# Reshaping a minibinder for Haloferax ferredoxin

The surface in question lay on ferredoxin from Haloferax: an exposed hydrophobic patch, built from loops and helices and bordered by acidic side chains and an arginine. A 94-residue minibinder covered it with its third and fourth helices and the loop between them.

Target sequence: MFEIAIDRDACDGIFACLARDGRFVEDDDGLATIDPDAAGVVSVERTDERVIALLEGDAEADDDATLAARACPPGAISVREVDA

Starting binder: SLYEKRRVLRYFDRMVAIARAGTPESARQVIEVMREMRDFLARVRPGLGERQEKATRSLAELFRTGEFDLRDPEDAEGVVFMLRQSTEVMVRRL

Modelled complex:
């Protein structure tokens, strides 16, 4: 499993992540979040400060998540492996 | 207001036309229009002006690093997508 984290205070609202990875969507506050119904998404938790999504598979093998994180200029998106 | 929504949509239309033109000047010209839009938004809704400023700086950085290159038609359409999403937020809040 791996985690995608979005810092909602840092999110720039340009939506480059949505352009790179279709699992990223706009939330009702106009900030990026993860679609809980997207393929491989196990869970999505949102607070005022962060979105934390858990996904099936390996972060290393997930090209779209890597591209989305790289495309975010303020660095609001991180991707990390999660141990059981 | 309807006037504010129409102004923002006209900014969007201008940016789309520039991005799709794909000239060497297109990136600079898009950023110039984003700054005009920021200035307008700052006068009518300061919070939206601040949001537009963040988006403007981020897009300028994407152009500077070559992450999106408007001379590449596929990248130009990616930028159009981003501008559409960002503009829809503004329209919804105005």
């Amino acid at each position: 499993m791996f985690e995608i984290a979005i810092d909602r205070d840092a999110c720039d609202g340009i939506f480059a992540c949505l352009a790179r990875d279709g699992r990223f969507v706009e939330d009702d506050d106009g900030l990026a979040t993860i679609d809980p119904d997207a393929a491989g998404v196990v869970s999505v938790e949102r607070t005022d400060e962060r979105v934390i999504a858990l996904l099936e598979g390996d972060a290393e093998a997930d090209d779209d998540a890597t591209l989305a994180a790289r495309a975010c200029p303020p660095g609001a998106i991180s991707v990390r492996e999660v141990d059981a | 207001s309807l006037y504010e929504k129409r102004r923002v949509l006209r900014y969007f239309d201008r940016m789309v036309a520039i991005a799709r033109a794909g000239t060497p000047e297109s990136a600079r010209q898009v950023i110039e229009v984003m700054r005009e839009m920021r200035d307008f938004l700052a006068r009518v809704r300061p919070g939206l002006g601040e949001r537009q400023e963040k988006a403007t700086r981020s897009l300028a950085e994407l152009f500077r690093t070559g992450e999106f290159d408007l001379r590449d038609p596929e990248d130009a359409e990616g930028v159009v997508f981003m501008l559409r999403q960002s503009t829809e937020v503004m329209v919804r809040r105005l």

All structures and binding effects here were computed, and only experiments could confirm them. Each trial made substitutions in the incumbent, the best binder so far, and was judged against it.

## Trial 1

Phenylalanine in place of Leu62, with threonine in place of Ser86, gave a far poorer predicted binder. Leu62, on helix 3, had rested against the target's Ala71 and Pro73, while Ser86, on helix 4, only grazed the target. The variant could not be placed reliably, so crowding by the ring remained a guess.

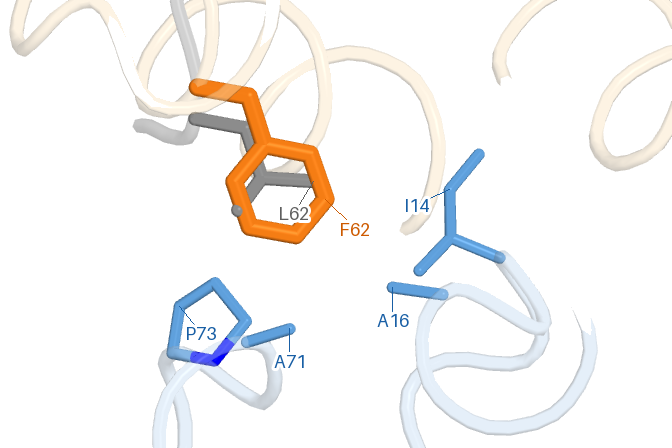
Phenylalanine (orange) in place of Leu62 (gray), with target Ile14, Ala16, Ala71 and Pro73 (blue). Throughout, dashed lines are the polar contacts of just the one model drawn; some don't hold up in repeat predictions, and the text doesn't count them.

## Trial 2

With threonine in place of Ser58 and tyrosine in place of Phe81, the modelled interaction got much weaker. Ser58 had hydrogen-bonded to target Asp12, and Phe81 had covered target Leu18 and Ala19. An added methyl or hydroxyl may have fitted badly, but no dependable complex emerged to show which.

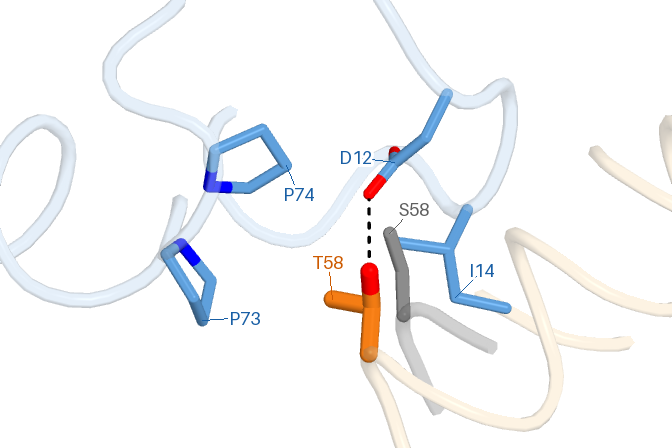
Threonine in place of Ser58, with target Asp12, Ile14, Pro73 and Pro74.

## Trial 3

Arginine in place of Lys54, with valine in place of Leu59, was inferior by the score. The lysine had leaned on target Asp12, whereas the arginine found no lasting partner. Valine still met target Ile14, though perhaps less snugly than the longer leucine.

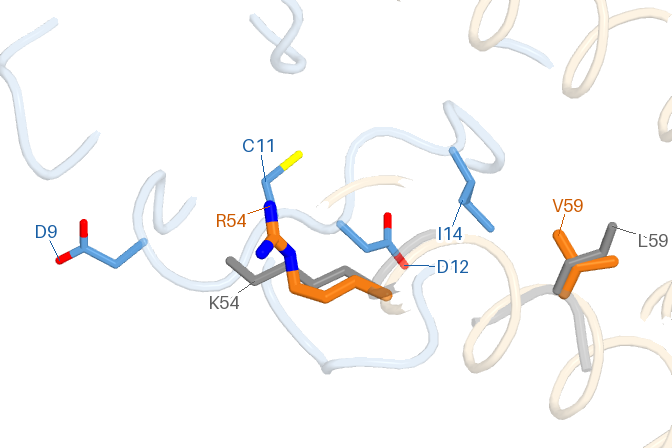
Valine in place of Leu59 and arginine in place of Lys54, with target Asp12 and Ile14.

## Trial 4

Leucine in place of Glu61 left the score essentially level, and the starting design stayed. Both side chains lay against target Pro73, suggesting that this contact did not depend on charge.

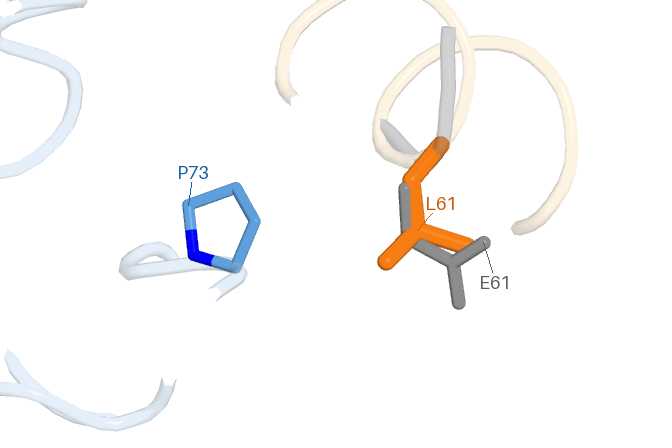
Leucine in place of Glu61, with target Pro73.

## Trial 5

Leucine in place of Met82 was computed to be strongly unfavorable. From helix 4, methionine had spread across the target's Ile14, Phe15, Ala16 and Ala19; with leucine, the binder's placement became uncertain. Both are hydrophobic, so methionine's flexible, unbranched shape probably mattered.

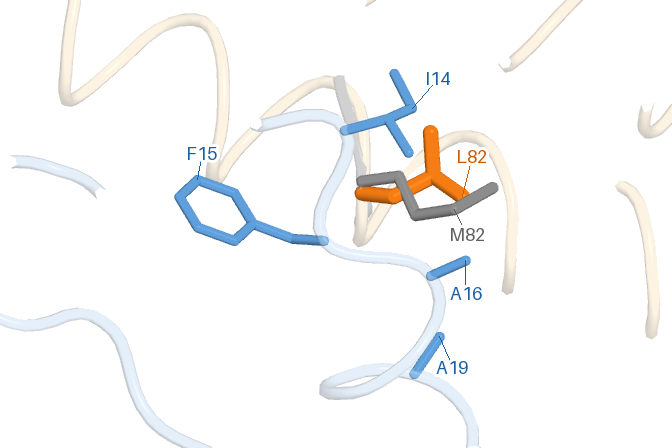
Leucine in place of Met82, with target Ile14, Phe15, Ala16 and Ala19.

## Trial 6

Arginine in place of Lys54, with alanine in place of Gly78, gave a far better predicted binder and a new incumbent. The arginine only brushed target Cys11 and Asp12, and alanine, like glycine, skimmed target Ala19. Elsewhere, binder Phe68 reached target Ala16 and binder Ser86 hydrogen-bonded to the target's Gly13 backbone, although binder Met82 lost some packing. Alanine may have steadied helix 4, since it favors helices more than glycine does.

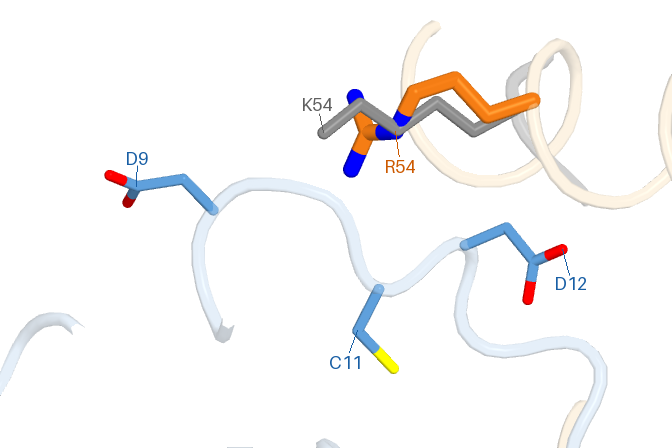
Arginine in place of Lys54, with target Asp9, Cys11 and Asp12.

## Trial 7

Glutamine in place of Ser86 strengthened the modelled interaction and was kept. Serine had hydrogen-bonded to the target backbone at Gly13. Glutamine bonded at Ile14 instead and also lay against target Ile14 and Phe15, so its length apparently let it combine polar and hydrophobic contact.

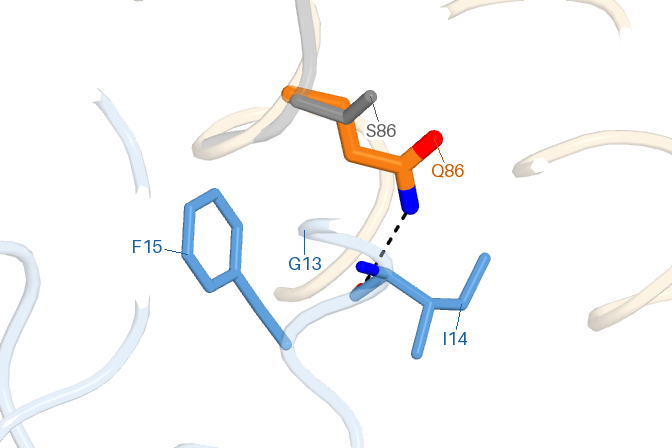
Glutamine in place of Ser86, with target Gly13, Ile14 and Phe15.

## Trial 8

Alanine in place of Gly47, with lysine in place of Arg54, scored about the same and was not kept. Position 47 stayed clear of the target, and lysine, like arginine, grazed target Asp12. This hinted that Ala78 had contributed more than Arg54 in trial 6.

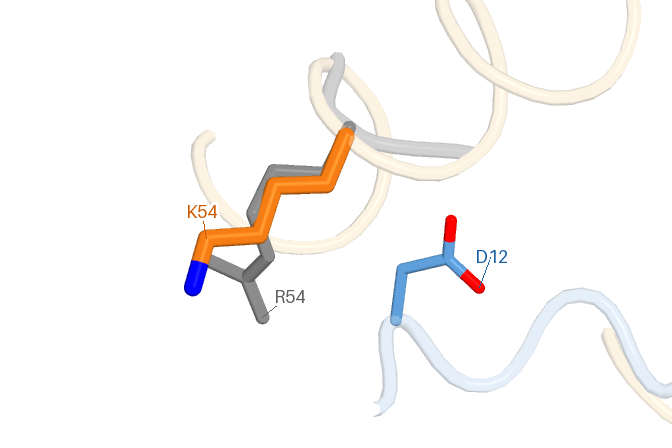
Lysine in place of Arg54, with target Asp12.

## Trial 9

Leucine in place of Glu61, now in the newer incumbent, was again neutral by the score and was set aside. Either residue only skimmed target Pro73, and binder Leu62 slipped off target Ala71 without evident cost.

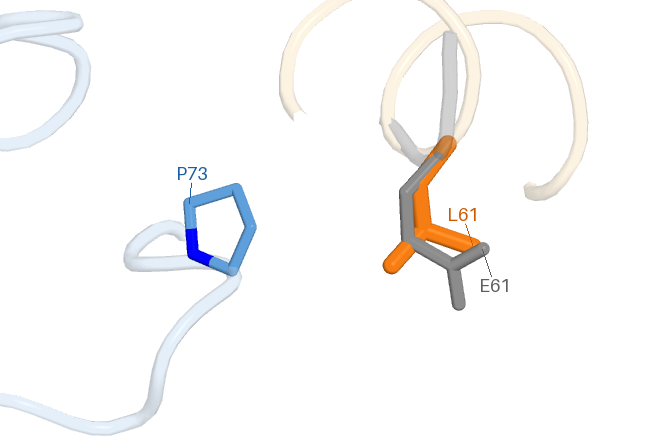
Leucine in place of Glu61, with target Pro73.

## Trial 10

Tyrosine in place of Ala55 was far inferior by the score. Alanine had sat just within reach of target Ile14, and the variant yielded no trustworthy complex. There was probably too little room for a ring on this face of helix 3.

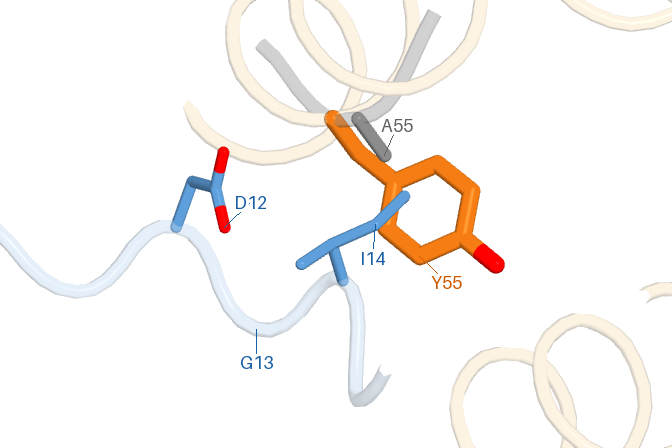
Tyrosine in place of Ala55, with target Asp12, Gly13 and Ile14.

## Trial 11

Lysine in place of Arg51, with tyrosine in place of Phe81, greatly weakened the modelled interaction. Arginine's broad guanidinium group had hydrogen-bonded to the target backbone at Gly13 and Gly30; lysine merely brushed target Leu31. Tyrosine still covered target Leu18 and Ala19. The lost bonds were a plausible cause, though the tyrosine could have shared the blame.

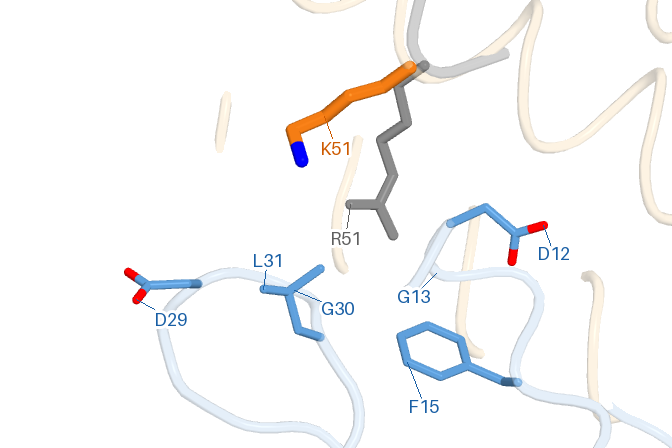
Lysine in place of Arg51, with target Gly13, Gly30 and Leu31.

## Trial 12

Leucine in place of Arg54 made a poorer predicted binder. Both made only glancing contact with target Asp12, so packing did not explain the difference. A positive charge probably helped near this acidic residue even without a close bond.

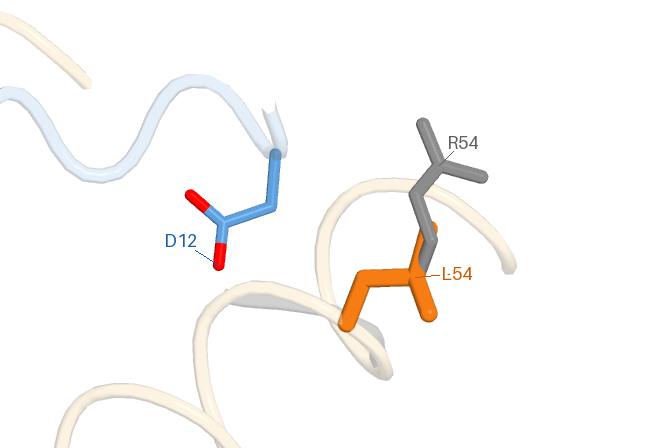
Leucine in place of Arg54, with target Asp12.

## Trial 13

Phenylalanine in place of Arg51, with threonine in place of Met82, was computed to be highly unfavorable. The ring rested on target Gly13 but could not supply arginine's hydrogen bonds. The short threonine kept target Ala16 while losing Ile14 and Ala19. Either loss could have mattered.

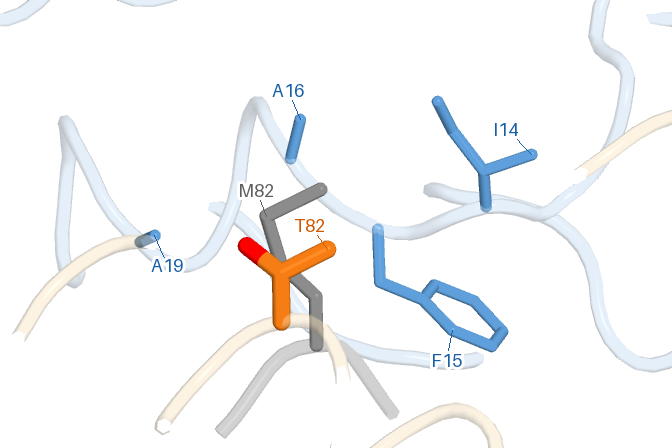
Threonine in place of Met82, with target Ile14, Phe15, Ala16 and Ala19.

## Trial 14

With tryptophan in place of Phe81 and glycine in place of Arg92, the design was far inferior by the score. Tryptophan still covered target Leu18 and Ala19, but glycine removed the salt bridge to target Glu26 and may have loosened helix 4. Binder Gln86 also lost its backbone bond to target Ile14. The substitutions' effects could not be separated.

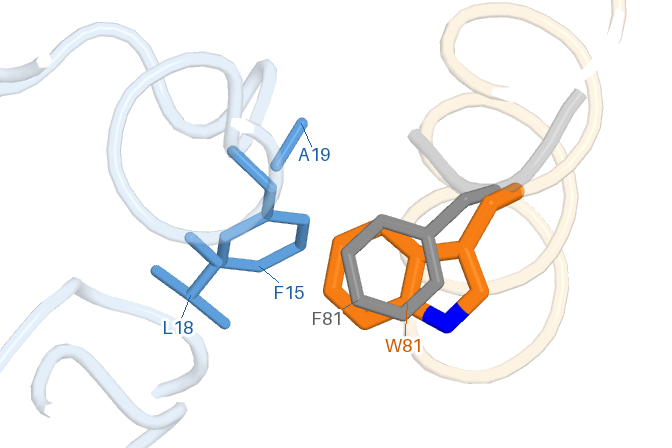
Tryptophan in place of Phe81, with target Phe15, Leu18 and Ala19.

## Trial 15

Methionine in place of Leu59, with serine in place of Ala78, was superior by the score, and both entered the incumbent. Methionine settled against target Ile14, which leucine had by then only grazed, while serine lightly touched target Ala19 and Arg20. Binder Leu62 also reached Ile14, and binder Arg54 formed a salt bridge with target Asp12. Methionine's reach may have seated helix 3 better, though neither substitution was tested alone.

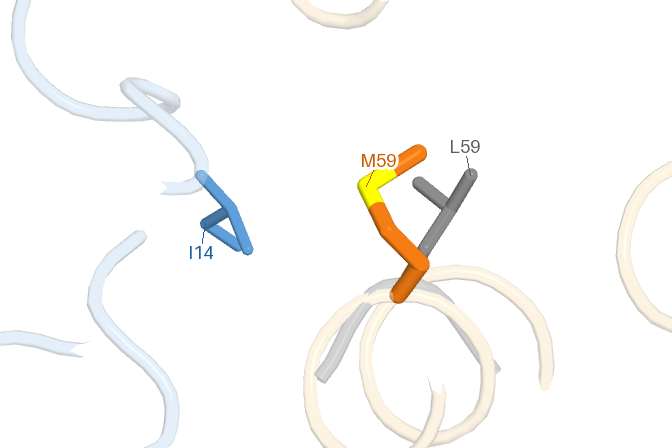
Methionine in place of Leu59, with target Ile14.

## Trial 16

Glutamine in place of Glu61, with phenylalanine in place of Leu62, produced a much poorer predicted binder. Glutamine left target Pro73, and the ring traded target Ala71 for Ala16. Along helix 3, Arg51 and Ser58 lost their hydrogen bonds to target Gly13 and Asp12, respectively, and Met59 left target Ile14, as though the larger residue had displaced the helix.

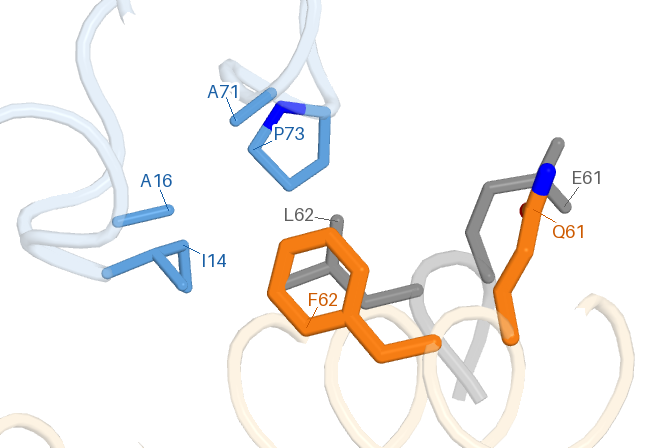
Phenylalanine in place of Leu62 and glutamine in place of Glu61, with target Ile14, Ala16, Ala71 and Pro73.

## Trial 17

With isoleucine in place of Arg51 and phenylalanine in place of Met82, the modelled interaction got far weaker. No reliable arrangement was found. Isoleucine could not reproduce arginine's bonds to the target backbone, and a rigid ring presumably followed the patch less well than methionine.

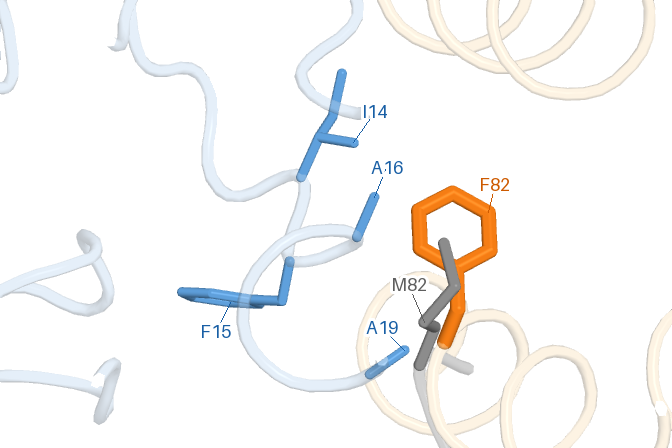
Phenylalanine in place of Met82, with target Ile14, Phe15, Ala16 and Ala19.

## Trial 18

Tyrosine in place of Phe12, with methionine in place of Arg93, left predicted binding about unchanged, and the incumbent stood. Binder position 12, on helix 1, had no steady contact either way. Methionine gave up arginine's hydrogen bond to the target's Asp29 backbone, a loss perhaps offset by new packing from binder Gln86 and Val89.

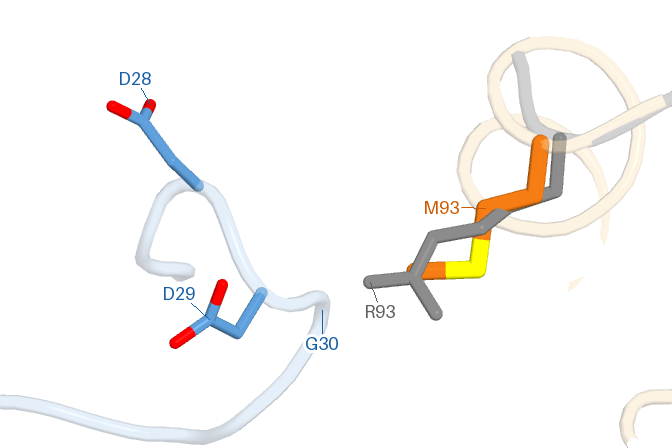
Methionine in place of Arg93, with target Asp28, Asp29 and Gly30.

## What this target wants

The best design came from trial 15. It carried Arg54, Met59, Ser78 and Gln86, and was a far better predicted binder than the start, with a confidently modelled interface.

Final binder: SLYEKRRVLRYFDRMVAIARAGTPESARQVIEVMREMRDFLARVRPGLGERQERATRSMAELFRTGEFDLRDPEDAESVVFMLRQQTEVMVRRL

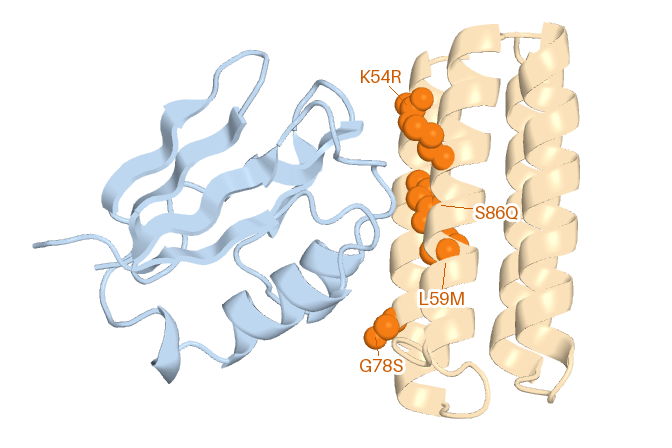
The final complex, with the target pale blue, the binder pale orange and side chains that differ from the start as orange spheres.

The predictions favored close-fitting hydrophobic side chains at the center: the binder's Met59 and Leu62 around target Ile14, its flexible Met82 across the patch, and its Phe81 over target Leu18 and Ala19. Around them, they favored polar groups that reached the target backbone, namely binder Arg51 and Gln86. They also favored a positive residue at binder position 54, near target Asp12. The best design retained Ser58's hydrogen bond to that aspartate, along with salt bridges from Glu67 and Arg92 to target Arg20 and Glu26, though none was tested alone.

Small residues suited binder positions 55 and 78, while 61 and 93 appeared tolerant. The clearest things to avoid, by these predictions, were a bulky ring at 55, an uncharged hydrophobe at 54 and replacement of Met82. Losing Arg51 or enlarging Leu62 or Phe81 also looked unfavorable, although that evidence came only from paired substitutions.